The binder in this study covers a stretch of β-sheet on LpqN, a lipoprotein from Arthrobacter. Valine, isoleucine and tyrosine side chains sit among polar and charged ones on the strands, bordered by loops and a helix bearing glutamates.

The target sequence is: MAGWVTRTIRPPLEVAVRAPAGWERVDVEHTELVLALAGMPAGVFRPSFVVVSYFSEEPLPQIALRAAEEAQQEYEDPLLISSEYLEHFGRAGRRIEFTYRIGETTVFVRRWILKLESRCLDVIASSTVGQVPLVRGAFDAMFSSLAWESAAA

The starting design, a helical minibinder of 71 residues, is: MSDDAAEWLAGLPDPRTLTAAEAQRVVERIERIIADPRTRGQRANLALVVNLLIGFRDNLRAAREAEEARR

Modelled complex:
Amino acid sequence: MAGWVTRTIRPPLEVAVRAPAGWERVDVEHTELVLALAGMPAGVFRPSFVVVSYFSEEPLPQIALRAAEEAQQEYEDPLLISSEYLEHFGRAGRRIEFTYRIGETTVFVRRWILKLESRCLDVIASSTVGQVPLVRGAFDAMFSSLAWESAAA
Amino acid sequence: MSDDAAEWLAGLPDPRTLTAAEAQRVVERIERIIADPRTRGQRANLALVVNLLIGFRDNLRAAREAEEARR
Repeated sequence: MAGWVTRTIRPPLEVAVRAPAGWERVDVEHTELVLALAGMPAGVFRPSFVVVSYFSEEPLPQIALRAAEEAQQEYEDPLLISSEYLEHFGRAGRRIEFTYRIGETTVFVRRWILKLESRCLDVIASSTVGQVPLVRGAFDAMFSSLAWESAAA
Repeated sequence: MSDDAAEWLAGLPDPRTLTAAEAQRVVERIERIIADPRTRGQRANLALVVNLLIGFRDNLRAAREAEEARR
């Protein structure tokens, strides 16, 4: 009998984002990219921009529905603000905004989900609601600069 | 994310109250939570856990620097 062969079918995705001044890369395993605002005082929520990818054959509307369900099930005091269709470099996506609570802090989330061929690119920008005026432009600029290249198998 | 991981994360203290050794153990466990496929399948939870990781890593770095400065 031939030996068992185990294959990983998750080829890497090359992701690029232009970081505004004051943002720094943070290395986190199992993410494509993490950027966080530098220079925040100790104990203050650090705004972040997290990029992940995953294989999915689901249609984008079903993915967006599950994302909304996850927010309702897994967060305290969730509040959906918006869910909008978008395109980015010819790829269909959704932009979902919501808030939730951690202790006394209310967190604002702007999440973009882009449907690539066999993958989704999931981009989650987070800050406290009080930080939104400080970071909203940076979140928009970072997403606008988002590019990717699939490493061929 | 497992129910045990979610409950543990909810009980985490302010990072500023931890020694370097305590912060190291918290960071290691958060990293294991991120590595769990069930966590990565729940993307909103992943972003929350990443934010927690960042905070505890910052504390670990600060605590280590303070220890070295006392040498």

All structures and outcomes here are computed rather than measured, so real binding may differ. Every mutation is in the binder, and each variant is built on the current lead and compared with it.

We begin with p.Ala35Phe in helix 2, where alanine only grazes the target's His30. The calculation strongly disfavors it. No reliable binding pose emerges, perhaps because a bulky ring cannot fit beside that target loop.

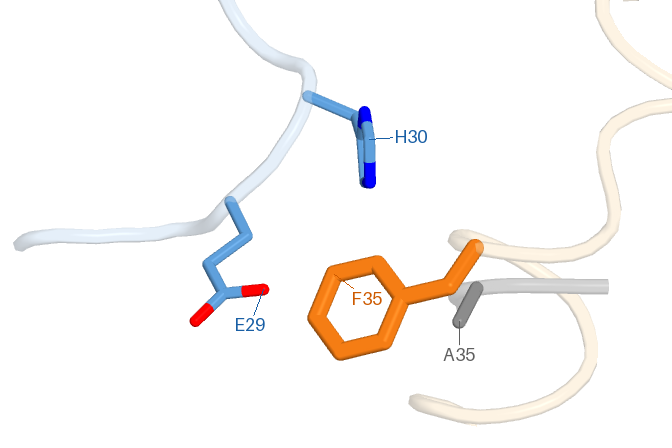
Position 35 near target Glu29 and His30 in p.Ala35Phe, with the old side chain gray, the new one orange and target residues blue. Here and below, any dashes link polar atoms that lie close in one sampled model; the discussion ignores those that don't recur across predictions.

In helix 4, p.Leu46Phe replaces a leucine resting on the target's Val52. The calculation has no real preference, so leucine stays. The ring keeps that contact and reaches target His30 and Thr31, suggesting room for a larger hydrophobic group but little reward for it.

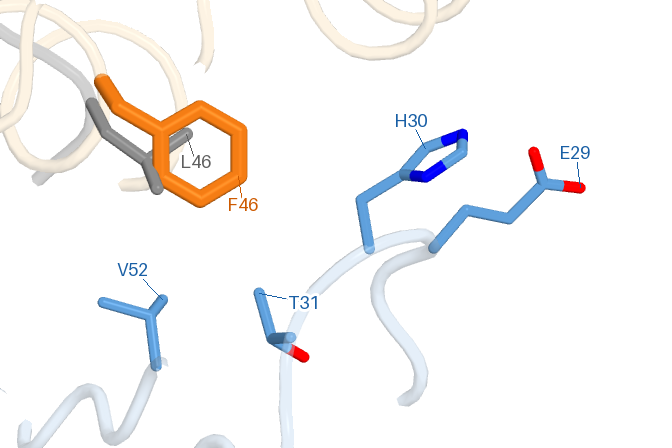
The p.Leu46Phe mutation with target Glu29, His30, Thr31 and Val52.

Next, p.Gln42Asn shortens a loop residue that brushes target Glu70 and Glu74, while p.Ala47Met extends a helix 4 residue lying on target Ile124. The pair is favored by the calculation and becomes the current lead. Asn42 settles against both glutamates and hydrogen-bonds to Glu74, Met47 stays on Ile124, and the binder's Ala44 now meets both glutamates too. A closer fit to the target helix or better filling over the sheet could be responsible.

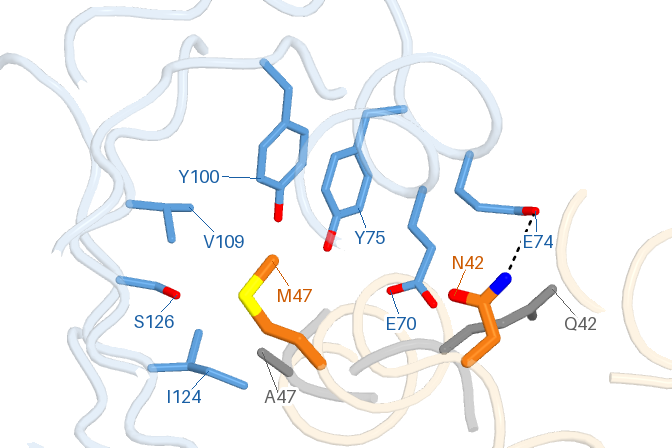
The p.Gln42Asn and p.Ala47Met mutations, with target residues including Glu70, Glu74 and Ile124.

Another variant combines p.Ala35Met, at the fringe of target His30, with p.Arg57Ile, replacing a helix 4 arginine that hydrogen-bonds to the backbone of target Asp27. It is heavily disfavored and cannot be placed with confidence. Isoleucine's side chain cannot form hydrogen bonds, and position 35 again gains bulk, so either change may be to blame.

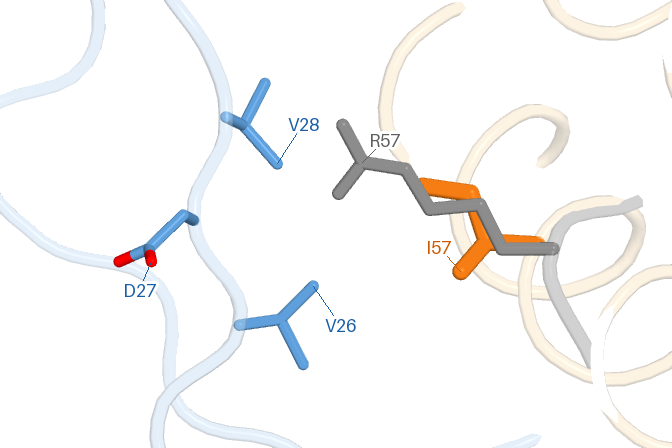
The p.Arg57Ile mutation beside target Val26, Asp27 and Val28.

With p.Leu46Asn, a polar amide replaces a leucine that now only lightly touches target Val52. The calculation disfavors this by a wide margin. Asn46 finds no lasting partner on the target, and the binder's Asn42 loses its hydrogen bond to target Glu74. Since phenylalanine is tolerated, hydrophobic character probably matters here, possibly for the binder's own packing.

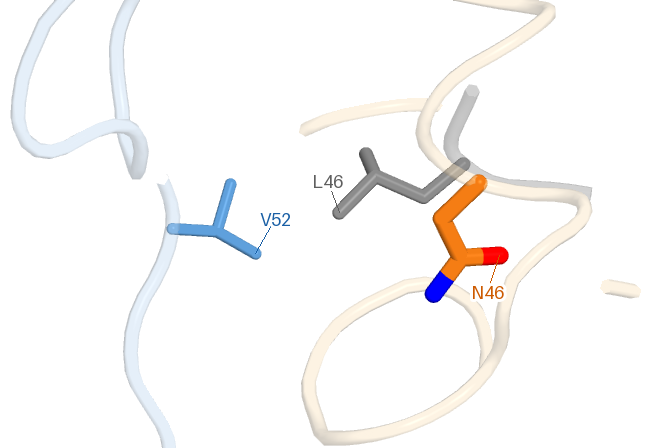
The p.Leu46Asn mutation next to target Val52.

The mutation p.Arg25Glu reverses a helix 2 charge with no stable target contact, and its partner p.Asn42Gln restores glutamine where asparagine engages target Glu70 and Glu74. Together they are strongly disfavored, leaving no dependable pose. This fits a preference for asparagine, but the charge reversal could equally be disturbing the binder.

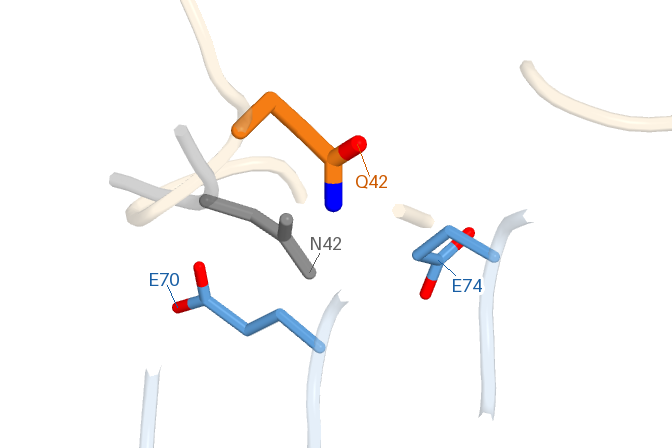
The p.Asn42Gln mutation overlaid on the earlier design's pose, with target Glu70 and Glu74.

In helix 4, p.Met47Gly removes the side chain on target Ile124, and p.Asn51Thr alters one that touches target Phe45 and hydrogen-bonds to Ser48. The calculation disfavors the combination. The pose shifts, Gly47 hardly reaches the sheet, and Thr51 keeps Phe45 but loses the hydrogen bond. Lost packing, the missing bond and glycine's tendency to loosen helices could all contribute.

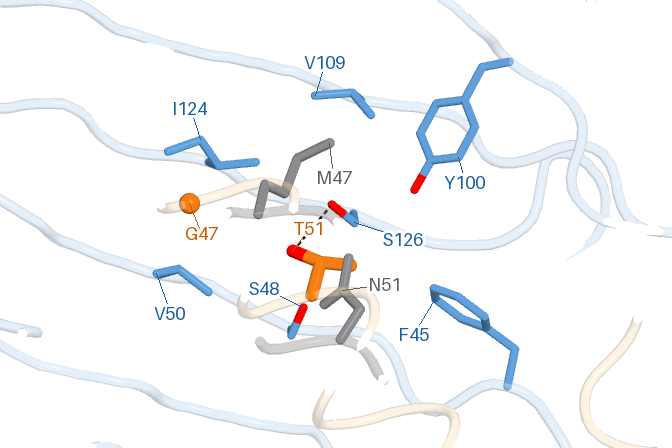
The p.Met47Gly and p.Asn51Thr mutations, with target residues including Phe45, Ser48 and Ile124.

The binder's Ala44 nestles against target Glu70, Glu74 and Tyr75, and its backbone hydrogen-bonds to that tyrosine. Changing it through p.Ala44Glu is sharply disfavored. The glutamate gains a salt bridge with target Arg111 but sits close to the negative Glu70, while the binder's Asn42 loses its bond to Glu74. Repulsion and crowding likely outweigh the new attraction.

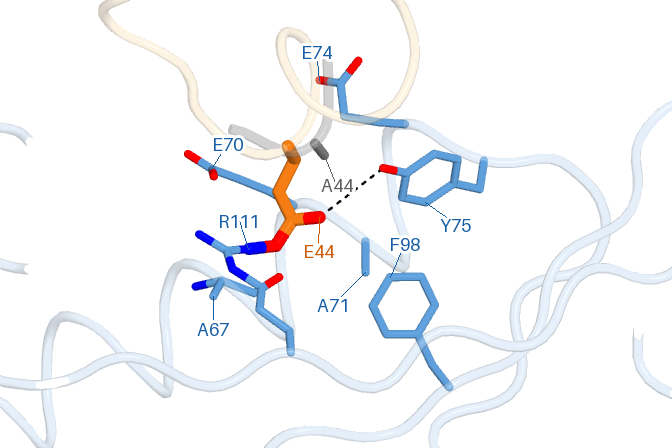
The p.Ala44Glu mutation among target Glu70, Glu74, Tyr75 and Arg111.

Then p.Arg40Glu, in helix 3 against target His30, is paired with p.Leu53Phe, in helix 4 against target Val28. The calculation strongly disfavors the result. With no trustworthy pose to inspect, the new charge and the added bulk along this target loop both remain suspects.

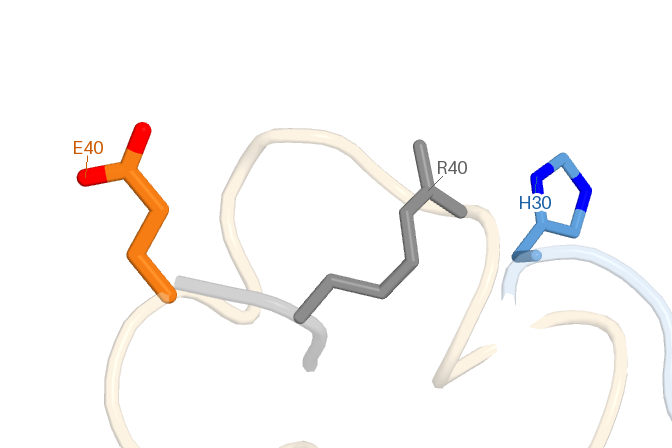
The p.Arg40Glu mutation overlaid on the earlier design's pose, with target His30.

The mutation p.Ile54Val trims one carbon from a helix 4 side chain lying against target Arg46. It is heavily disfavored. Valine still touches Arg46, and the binder's Asn59 gains a hydrogen bond to the backbone of target Gly43, so the contacts do not explain the drop.

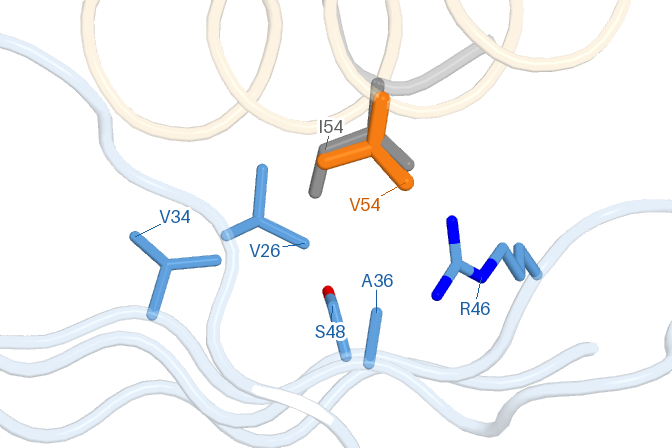
The p.Ile54Val mutation, with target residues including Val34 and Arg46.

Farther along that helix, p.Asp58Glu lengthens the salt-bridge partner of target Arg46, and p.Asn59His replaces a residue skimming target Ala42 and Gly43. The calculation is indifferent, and neither is kept. The salt bridge survives and His59 only brushes Ala42, suggesting that either acid can serve at position 58.

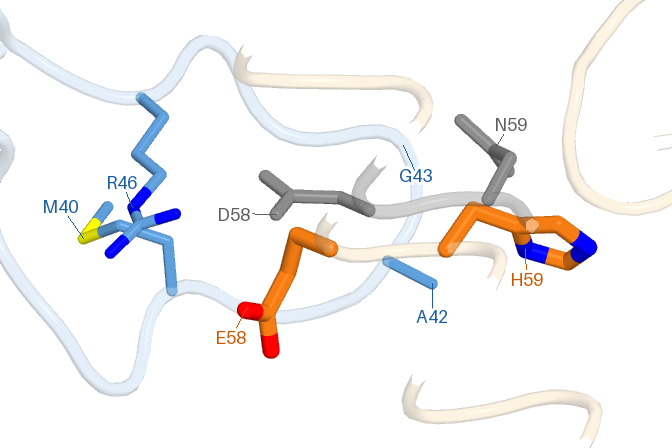
The p.Asp58Glu and p.Asn59His mutations near target Met40, Ala42, Gly43 and Arg46.

Back at the alanine tucked against target Glu70, Glu74 and Tyr75, p.Ala44Met adds length without charge. This is disfavored by the calculation. Methionine keeps Tyr75 and reaches target Phe98 and Arg111, but gives up packing on both glutamates. A small residue seems to let the binder sit closer to the target helix.

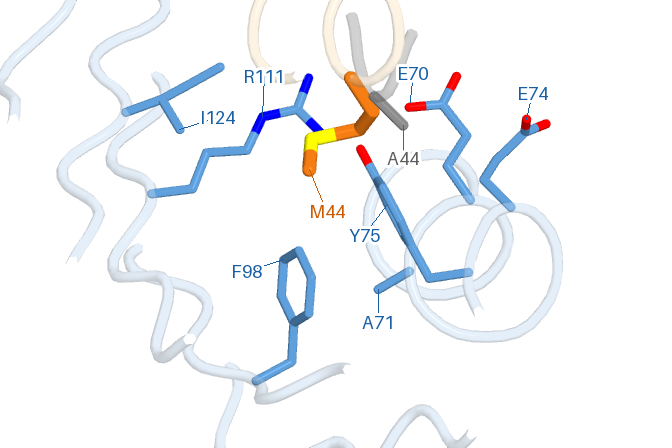
The p.Ala44Met mutation, with target residues including Tyr75, Phe98 and Arg111.

The mutation p.Ile34His changes a helix 2 contact with target His30, while p.Arg43Tyr replaces a helix 4 arginine that rests on target Tyr54 near the target's positive Arg66 and Arg111. The calculation disfavors this pair. Tyr43 covers target Val52 and Tyr54, while His34 turns to target Glu29 and hydrogen-bonds to its backbone. The binder's Glu31 now lies near that same acid, and its Leu53 leaves target Val28, so a poorer fit along the loop may be the cost.

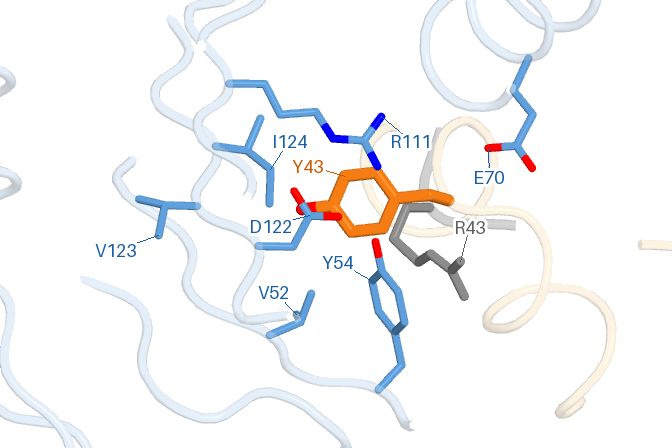
The p.Arg43Tyr mutation, with target residues including Val52, Tyr54 and Arg111.

On its own, p.Arg43Gln neutralizes that arginine on target Tyr54. It is neither favored nor disfavored, and the current lead stands. Glutamine keeps Tyr54 and ends the like-charge pairing, but the binder's Asn42 loses its bond to target Glu74. Removing the charge is apparently not enough.

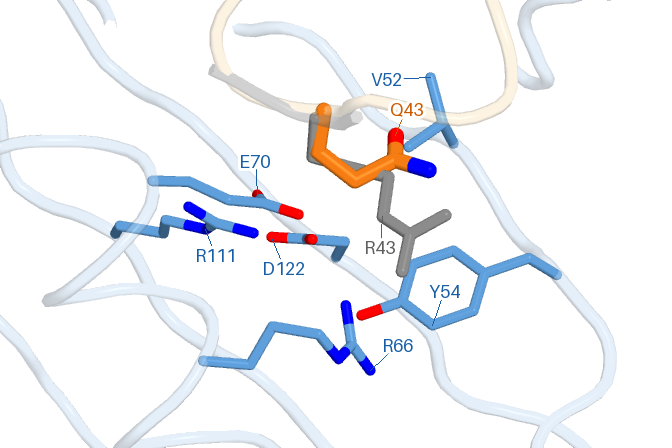
The p.Arg43Gln mutation, with target residues including Tyr54, Arg66 and Arg111.

At the same spot, beside target Tyr54, Arg66 and Arg111, p.Arg43Met introduces a flexible hydrophobic chain. The calculation favors it, and it joins the current lead. Met43 lies against target Val52, Tyr54 and Arg111, and its backbone hydrogen-bonds to target Glu70. Given the glutamine result, the gain probably depends on this added packing and closer fit.

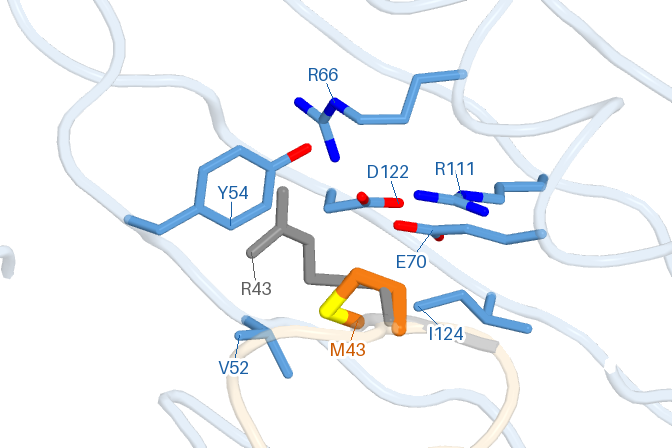
The p.Arg43Met mutation, with target residues including Val52, Tyr54, Glu70 and Arg111.

Over the sheet, p.Met47Phe replaces a contact with target Val50 and Ile124, and p.Leu48Met replaces one with target Ile102. The calculation rates the variant about level with the current lead, so neither is adopted. Phe47 adds target Val52 and Asp122, but Met48 loses Ile102 and merely grazes target Tyr75. Gains and losses may cancel.

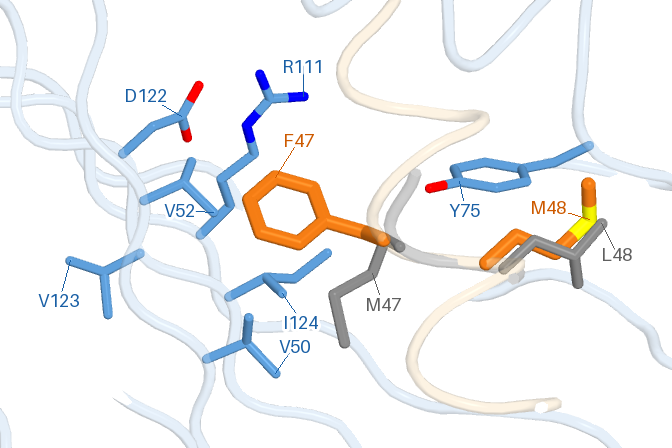
The p.Met47Phe and p.Leu48Met mutations, with target residues including Val50, Val52, Tyr75 and Ile124.

The best design overall carries p.Gln42Asn, p.Arg43Met and p.Ala47Met. The calculation strongly favors it over the start and models its interface confidently.

Its sequence is: MSDDAAEWLAGLPDPRTLTAAEAQRVVERIERIIADPRTRGNMANLMLVVNLLIGFRDNLRAAREAEEARR

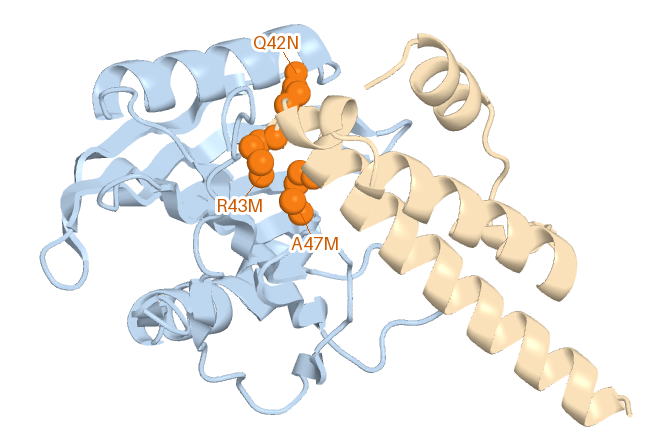
The final complex, with the target pale blue, the binder pale orange and side chains that differ from the start as orange spheres.

Against this face of LpqN, the predictions favor an interface carried by binder helix 4 and the loop before it. Over the target's Val50, Val52, Tyr54, Ile102 and Ile124, they favor hydrophobic side chains: methionine at binder position 43, leucine or phenylalanine at 46, and the combination of Met47 and Leu48. Beside the target's acidic helix they favor a small alanine at 44 and probably asparagine at 42, though its benefit is never separated from that of Met47.

The favored design also keeps Asn51 bonded to target Ser48, Arg57 bonded to the backbone of target Asp27, and both Ile54 and an acid at 58 against target Arg46. The clearest things to avoid are bulk or negative charge at 44, a polar residue at 46, valine at 54 and a large ring at 35. Extra contacts alone are a poor guide, since several variants gain them with no improvement in predicted binding.